The target was a monothiol glutaredoxin of the Grx4 family from a Euryarchaeota archaeon.

Target sequence: MTEFNWTPDELQAIVDEHLIVLFMKGTPEAPQCGFSNRAAQVLNQLAHPYASVNILTDRIAIPSVCQWSDFPTMPQVFVGGELIGGSDIALEMLQSGELKSMVSEARESRGMPGDWTQES

Starting nanobody, numbered sequentially along the chain: QVQLVESGGGLVQAGGSLRLSCTASGRISDNYLMAWFRQAPGKEREFLATVDELLGSAYYMDSVKGRFTISRDKGKNTVYLQMDSLKPEDTAVYYCTAAYRSYGSRDYWGQGTQVTVSS

This is the structural model for those sequences.
């Protein structure tokens, strides 16, 4: 992408292209907020690949993402193109098993095996 | 409104120890996560550790795990960073932060305290 303008179409394309997307402050390896770190650690425990988008790279990123998703805070976790919530919700869903189930269903809807634990 | 004041920085020889304190003023609620960052000259800020009860009370980046200990004094709105086995590469300005759940506008930072580790 030679230019990224944080438009709804561009944001939708990201969450459609990647099974799991994390919008966060910083990166999973160098988080810039404790809540963003929590979300990254939840996804790391899930052991499924995910894309991360550092919303601190552009001053318009946060308001653009929040307006498009209709969710007012960072981080934001998407599975199968659907917002599941921020770090608190993602952690609760990991602990309950709902996050694994949602990822399995999203994989199957895209023609992949529902279980990924044998792919590493 | 949250104001953060760090203290405890200074000059120490390699292998030595320092304890940093960060006291928050104003209202601090369970919606804030307290953390420590550092920034060495010419480098980006580095996240070090956070008090996050949902991640098991304390979480550490690998660069400091086993050498640094973060703790919180529940009655005083104070967070500590105990730094042991200090190395010259730990030389940096250390910042206390309070991150609020809302985006961007609610992250609070102290002014920082200098830690210098001599060989």
């Amino acid at each position: 992408m030679t230019e990224f303008n944080w438009t709804p179409d561009e944001l939708q394309a990201i969450v459609d292209e990647h099974l799991i997307v994390l919008f966060m402050k910083g990166t999973p390896e160098a988080p810039q907020c404790g809540f963003s770190n929590r979300a990254a650690q939840v996804l790391n425990q899930l052991a499924h690949p995910y894309a991360s988008v550092n919303i601190l790279t552009d001053r318009i990123a946060i308001p653009s993402v929040c307006q498009w998703s209709d969710f007012p805070t960072m981080p934001q976790v998407f599975v199968g193109g659907e917002l599941i919530g921020g770090s608190d919700i993602a952690l609760e869903m990991l602990q309950s098993g709902e996050l694994k189930s949602m990822v399995s269903e999203a994989r199957e809807s895209r023609g992949m095996p529902g279980d990924w634990t044998q792919e590493s | 409104q949250v104001q953060l004041v760090e203290s405890g920085g200074g000059l120490v020889q390699a292998g030595g120890s320092l304890r940093l304190s960060c006291t928050a003023s104003g209202r601090i609620s369970d919606n804030y996560l307290m953390a420590w960052f550092r920034q060495a000259p010419g480098k980006e800020r580095e996240f070090l550790a956070t008090v996050d009860e949902l991640l098991g009370s304390a979480y550490y980046m690998d660069s400091v795990k086993g050498r640094f200990t973060i703790s919180r004094d529940k009655g005083k709105n104070t967070v500590y960073l105990q730094m042991d086995s200090l190395k010259p590469e730990d030389t940096a300005v250390y910042y206390c932060t309070a991150a609020y759940r809302s985006y961007g506008s609610r992250d609070y930072w102290g002014q920082g305290t200098q830690v210098t580790v001599s060989s």

Every complex described here was modeled, and every binding outcome is a prediction, not a measurement.

## Variant 1: L33Y

The binder's L33, in CDR1, rested against the target's G34 and F35. In this model, L33Y appeared to leave the binder far worse at binding, and the starting design remained the incumbent. No reliable placement on the target emerged. Glycine lets a partner come close to its backbone, and there may have been too little room for a tyrosine ring.

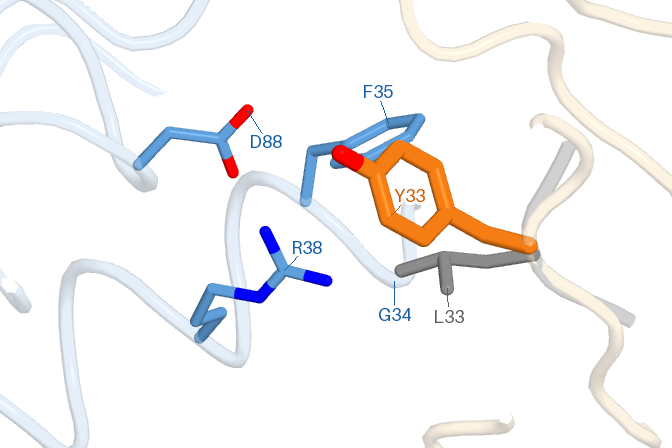
L33Y is overlaid on the earlier pose near target G34, F35, R38 and D88, with the old side chain gray, the new one orange and target residues blue. The close-ups each come from a single predicted structure, whose polar contacts are dashed; the discussion ignores those that don't recur across predictions.

## Variant 2: Y59F/Y100A

The binder's Y59, in CDR2, lay against target N37 and Q41 and hydrogen-bonded to Q41, while Y100, in CDR3, only grazed target F35. The Y59F/Y100A variant was predicted to perform far better than the incumbent and replaced it.

F59 kept both neighbors without the hydrogen bond, A100 still grazed F35, and the binder's framework R45 added a hydrogen bond to target Q32. The hydroxyl at 59 seemed dispensable, although this pair alone could not show which swap helped.

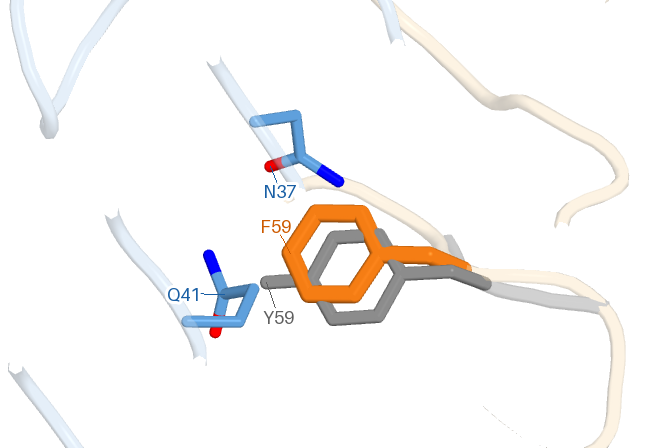
Y59F is shown beside target N37 and Q41.

## Variant 3: N31L/L33Y

In the binder's CDR1, N31 brushed target F35, and L33 met G34 and F35. The binder with N31L/L33Y was predicted to underperform the incumbent by a wide margin. Again the model settled on no convincing complex. L33Y had done this by itself, so the result said little about N31L except that it offered no rescue.

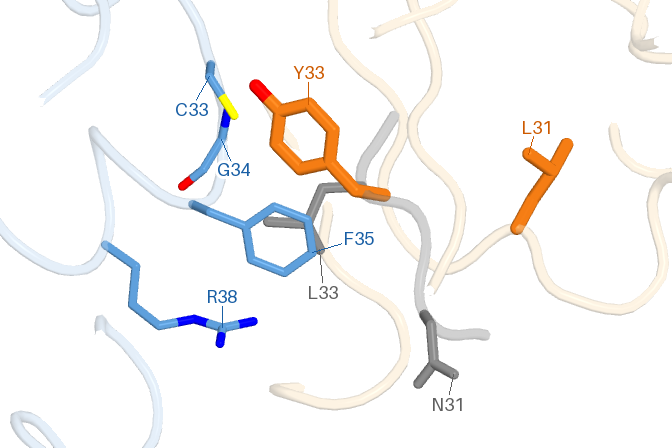
N31L/L33Y is overlaid on the earlier pose near target C33, G34, F35 and R38.

## Variant 4: A100E/S102I

Both binder residues were marginal contacts, A100 with target F35 and S102 with P72 and T73. In this model, A100E/S102I appeared to leave binding no better or worse, and the incumbent stayed. E100 still only skimmed F35, and I102 found no lasting partner. Neither side chain seemed engaged enough for its chemistry to matter.

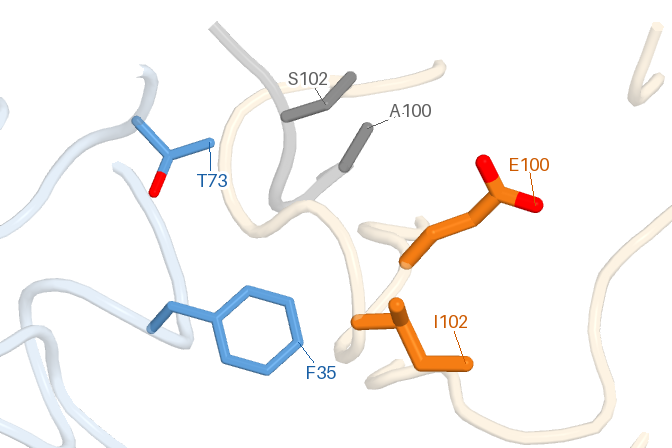
A100E/S102I is shown with target F35 and T73.

## Variant 5: F59R/Y103L

The binder's F59 leaned on target N37 and Q41, and Y103, in CDR3, covered I62, C66 and P72. Against the target, the F59R/Y103L variant performed worse than the incumbent in the prediction and was dropped.

R59 hydrogen-bonded to target N37 and the P28 backbone and still touched Q41, but L103 disengaged. The binder's framework also gave up contacts with target P31, Q32 and N37. The new polar bonds apparently did not make up for these losses, though either swap could have been responsible.

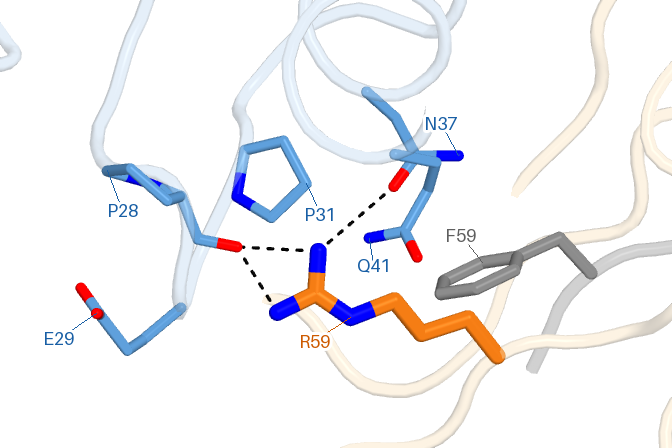
F59R is shown among target P28, E29, P31, N37 and Q41.

## Variant 6: F59Y

This swap returned the hydroxyl to the binder's F59, whose ring sat against target N37 and Q41. The binder with F59Y was predicted to underperform the incumbent, so phenylalanine stayed.

Y59 regained its hydrogen bond to Q41 and kept both neighbors. This isolated a benefit for Y59F in variant 2. A hydroxyl must shed water to enter an interface, and the bond to Q41 may not have repaid that cost.

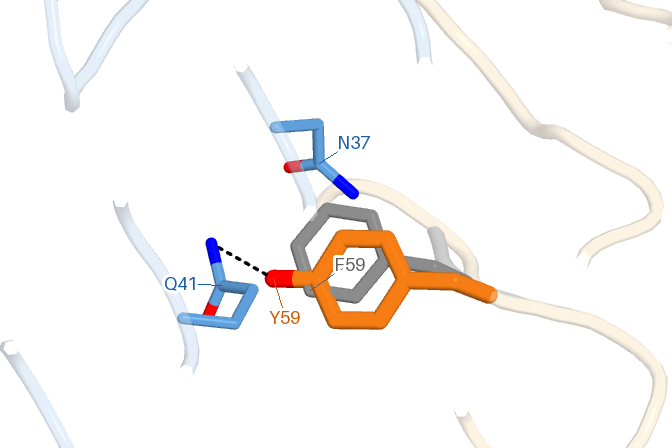
F59Y is shown beside target N37 and Q41.

## Variant 7: D52S/D107S

The binder's D52, in CDR2, formed a salt bridge with target R38, and D107, in CDR3, formed another with K25. In this model, D52S/D107S appeared to leave the binder far worse at binding, and neither swap was kept. No dependable binding arrangement was found. Serine cannot balance a positive charge, so the binder had probably lost two anchors, in shares that could not be separated.

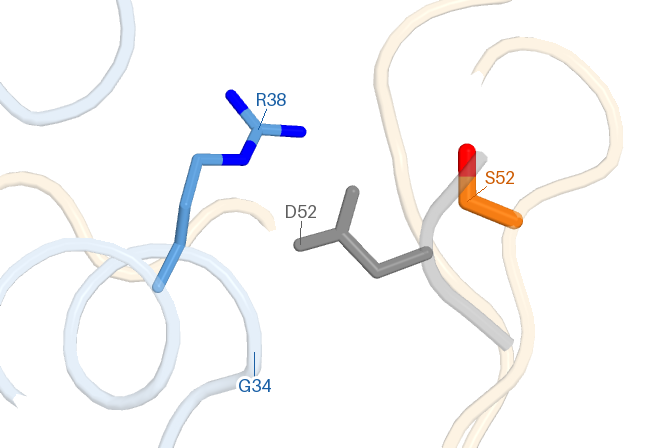
D52S is overlaid on the earlier pose near target G34 and R38.

## Variant 8: A99D

The binder's A99, in CDR3, touched target F35. The A99D variant was predicted to perform better against the target and became the incumbent.

D99 lay against target C33 instead, while the binder's R101 gained contact with T73 and a backbone-to-backbone hydrogen bond with M74. The aspartate may have helped CDR3 settle along that target loop. Its charge might also have suited nearby target K25, although no salt bridge appeared.

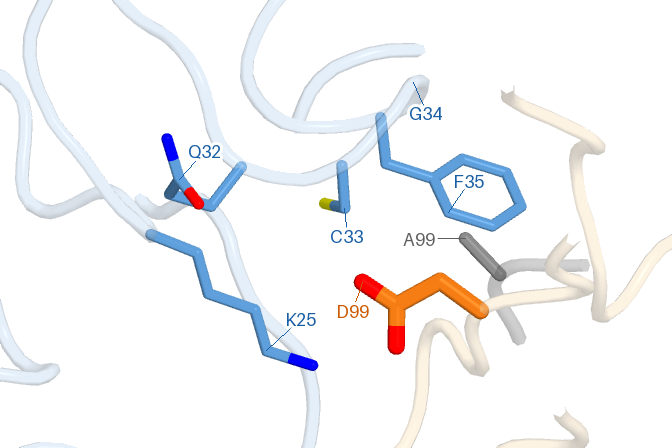
A99D is shown with target K25, Q32, C33, G34 and F35.

## Variant 9: L54F/A100Y

The binder's L54, in CDR2, sat against target R38 and L91, while A100 lightly touched K25 and F35. The binder with L54F/A100Y was predicted to fall far short of the incumbent.

F54 retained L91 but left R38, and Y100 made only glancing contact with F35. The binder's R101 lost its hold on T73 and M74, and Y103 lost I62. The added bulk probably shifted both loops, but neither ring was tested alone.

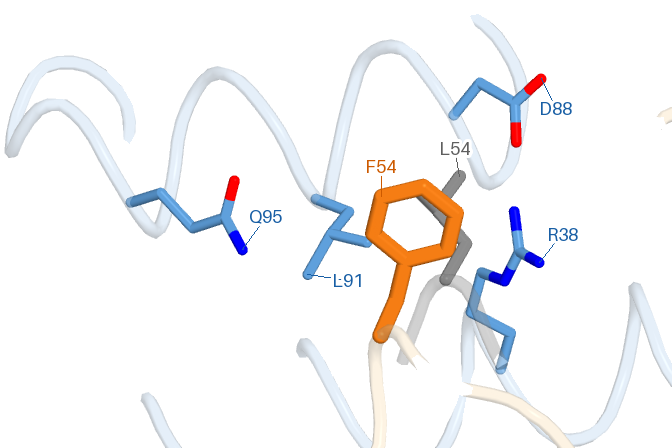
L54F is shown near target R38, D88, L91 and Q95.

## Variant 10: L55E

The binder's L55, in CDR2, lay along target R38 and Q41. In this model, L55E appeared to weaken binding greatly, and leucine was retained.

Despite the nearby arginine, E55 formed no persistent contact. The binder's L54 also left R38, and R101 lost its backbone bond to M74. Leucine had probably covered the nonpolar stems of R38 and Q41, a job poorly suited to a carboxylate that favors water.

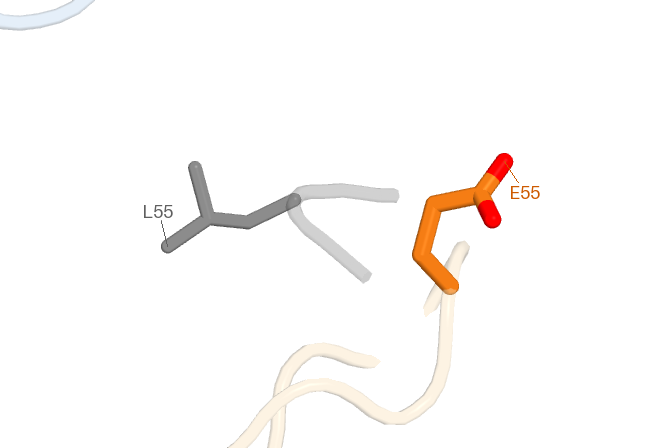
L55E is shown with the old binder overlaid on the new pose and no target residue close enough to draw.

## Variant 11: T50G/R101W

The binder's T50, in CDR2, met target G34 and N37. Its R101 touched target F35 and T73, bonded to the M74 backbone and formed a salt bridge with D88, while lying near the like-charged R38. The T50G/R101W variant was predicted to perform far worse than the incumbent and was set aside.

The model could not place it with confidence. Glycine may have left a gap, or tryptophan may have crowded the surface around F35.

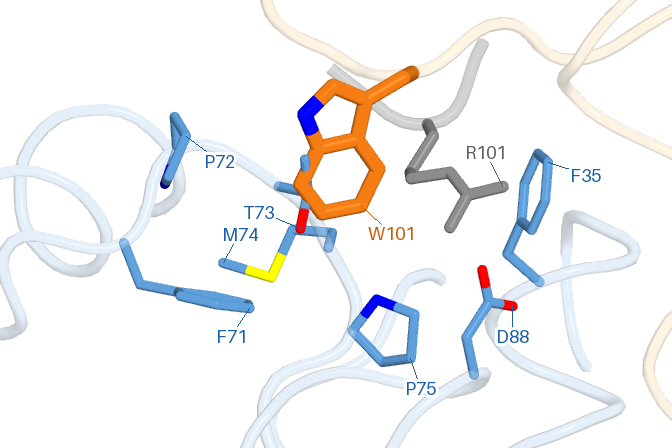
R101W is overlaid on the earlier pose near target F35, T73, M74, P75 and D88.

## Variant 12: L33S/R101G

The binder's L33 contacted target G34 and F35, and R101 engaged F35, T73, M74 and D88. The binder with L33S/R101G was predicted to roughly match the incumbent, which stayed in place.

S33 kept both neighbors and hydrogen-bonded to the G34 backbone. G101 only brushed target K25, F35 and M74, and the binder's D52 gained contact with R38. The arginine's salt bridge thus seemed expendable, perhaps because repulsion from R38 had offset it, or because S33 compensated.

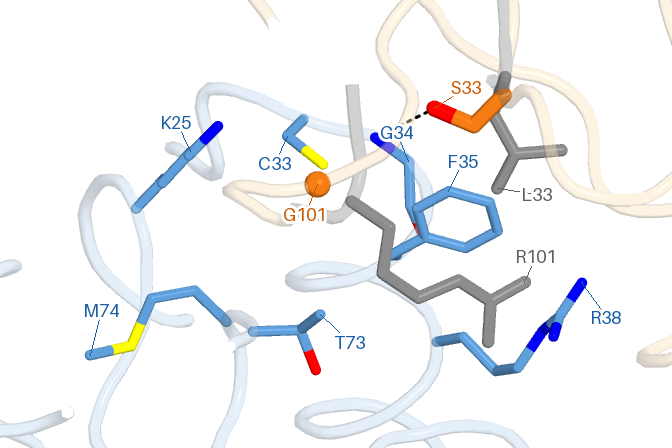
L33S/R101G is shown with target K25, G34, F35, R38, T73 and M74.

## Variant 13: D52T/R101E

The binder's D52 paired with target R38, while R101 paired with D88 and also met F35, T73 and M74. In this model, D52T/R101E appeared to leave the binder far worse at binding, and the incumbent stood.

T52 scarcely reached R38, and the binder's L54 and L55 both came away from it. E101 kept F35 and the M74 bond and hydrogen-bonded to the side chain and backbone of target S87, though it sat near the like-charged D88. The lost grip on R38 looked the likelier cause.

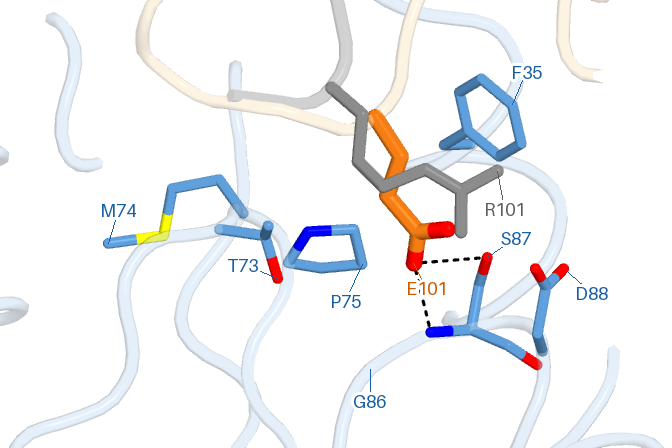
R101E is shown with target F35, M74, G86, S87 and D88.

## Variant 14: R101E/Y103D

The binder's R101 contacted target F35, T73, M74 and D88, and Y103 rested on I62, P63 and C66. The R101E/Y103D variant was predicted to perform better against the target and took over as the incumbent.

E101 fitted against target F35, P75 and S87 and hydrogen-bonded to both the side chain and backbone of S87, apparently tolerating nearby D88. D103 made only faint contacts. The binder's S102 now made the backbone bond to M74, and F59 reached target E29. The S87 bonds were a plausible source of the gain, but neither swap was isolated. The result also pointed to D52T as the liability in variant 13.

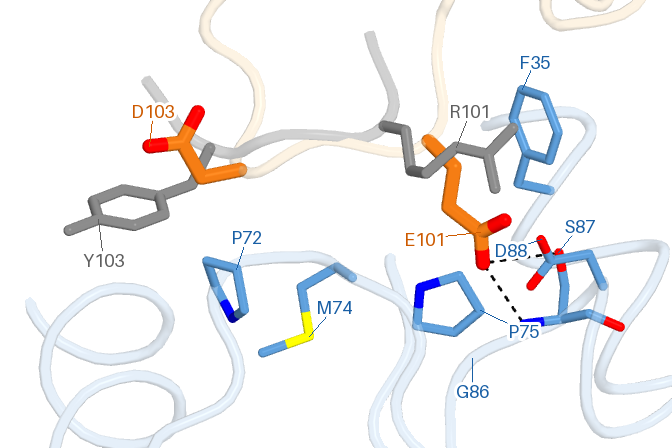
R101E/Y103D is shown with target F35, P72, M74, P75, S87 and D88.

## Variant 15: T50N/D107Y

The binder's T50 sat against target G34 and N37, and D107 held the salt bridge to K25. The binder with T50N/D107Y was predicted to underperform the incumbent badly.

N50 barely met the threonine's partners, and Y107 merely grazed target Q32. Binder contacts with target E29, P75 and M74 also disappeared. Both the looser fit at 50 and the missing charge pair could have contributed.

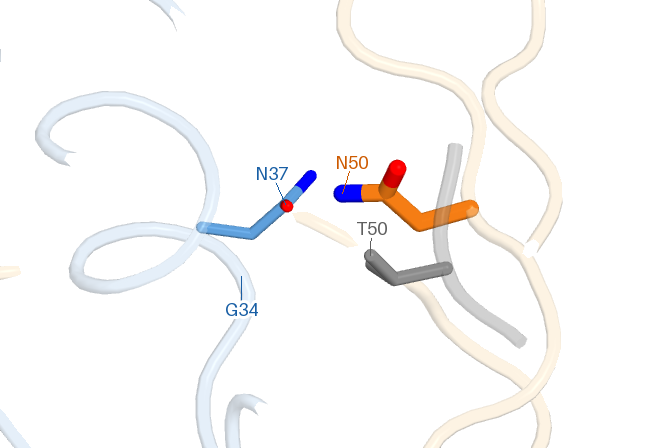
T50N is shown beside target G34 and N37.

## Variant 16: E101D

The binder's E101 nestled against target F35, P75 and S87 and hydrogen-bonded to S87. In this model, E101D appeared to leave the binder worse at binding, so glutamate stayed.

D101 only skimmed F35, and the binder's S102 lost its bond to M74. With the charge unchanged, the likely problem was reach: aspartate, one methylene shorter, no longer bonded to S87.

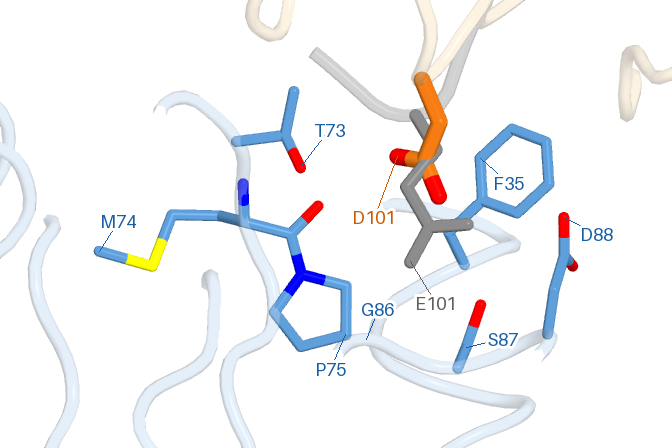
E101D is shown with target F35, M74, P75, S87 and D88.

## Variant 17: F59L/D107Y

The binder's F59 spanned target E29, P31 and N37, while D107 paired with K25. Against the target, the F59L/D107Y variant performed far worse in the prediction and was discarded.

L59 retained only P31. Y107 lay against target Q32 and C33 and hydrogen-bonded to their backbone, but the salt bridge was gone, and the binder's E101 lost P75 and its bond to the S87 backbone. The new contacts apparently could not replace a broad ring and a charge pair.

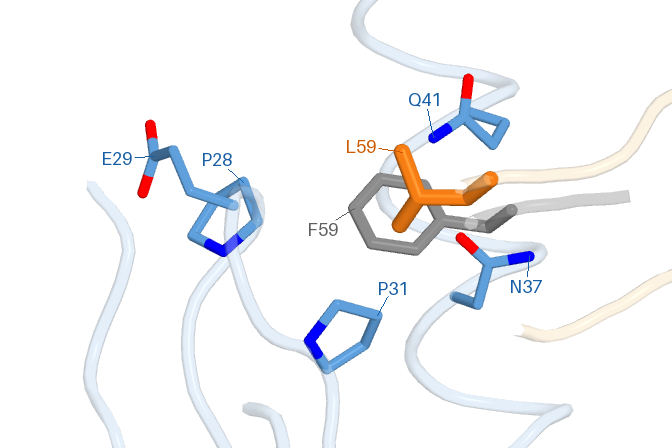
F59L is shown among target P28, E29, P31, N37 and Q41.

## Variant 18: Y32V/F59N

The binder's Y32, in CDR1, brushed target F35, and F59 covered E29, P31 and N37. The binder with Y32V/F59N was predicted to trail the incumbent by a large margin.

V32 had no stable contact, and N59 made only a hydrogen bond to N37. As with tyrosine and arginine, a polar bond from position 59 seemed a poor trade for phenylalanine, although Y32V might also have disturbed CDR1.

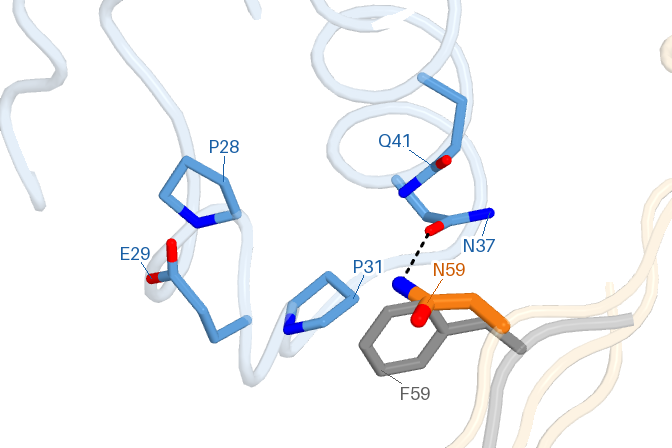
F59N is shown among target P28, E29, P31, N37 and Q41.

## Variant 19: D107W

The binder's D107 formed the salt bridge with target K25. In this model, D107W appeared to leave the binder worse at binding, and aspartate was kept.

W107 lay against target Q32, C33 and L56, and the binder's N31 picked up F35 and D88, but S102 lost its bond to M74. This lone swap suggested that the charge pair was worth more than the added aromatic contact.

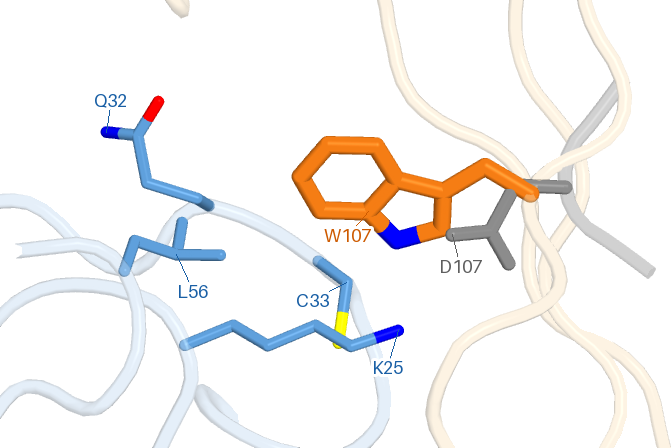
D107W is shown with target K25, Q32, C33 and L56.

## The resulting design

The best design was variant 14, which carried Y59F/A99D/Y100A/R101E/Y103D. It had a confidently modeled interface and was predicted to bind far better than the starting nanobody.

Final sequence: QVQLVESGGGLVQAGGSLRLSCTASGRISDNYLMAWFRQAPGKEREFLATVDELLGSAFYMDSVKGRFTISRDKGKNTVYLQMDSLKPEDTAVYYCTADAESDGSRDYWGQGTQVTVSS

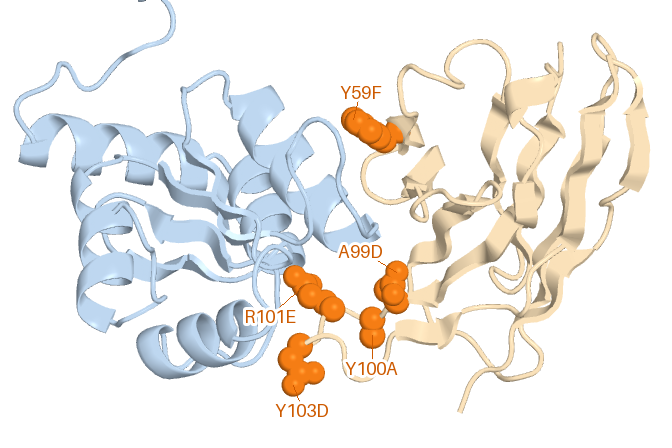
The final complex is shown with the target pale blue, the binder pale orange and the side chains that differ from the start as orange spheres.

## What the target wanted

The predictions favored acidic partners for the target's two positive anchors: binder D52 for R38 and D107 for K25. Every variant that removed either fared worse. Beside D52, they favored leucines at 54 and 55, covering target R38, Q41 and L91.

Near target G34, compact binder side chains were preferred: threonine at 50, and leucine at 33, where serine was tolerated alongside R101G. Phenylalanine was the best residue tried at binder position 59, spanning target E29, P31 and N37, while framework F37, F47 and M61 covered target A30 through Q32.

In the binder's CDR3, the predictions favored aspartate at 99, a glutamate at 101 long enough to reach target S87, and a backbone bond from 102 to target M74. The side chains at 100 and 103 made little contact in the final design.

The predictions argued against tyrosine at binder position 33, glutamate at 55, polar groups at 59, a shorter acid at 101 and aromatics at 107. Larger rings at 54 and 101 were also suspect, though tested only in paired swaps. New hydrogen bonds or contacts gave no predicted benefit when they cost one of the salt bridges to R38 or K25.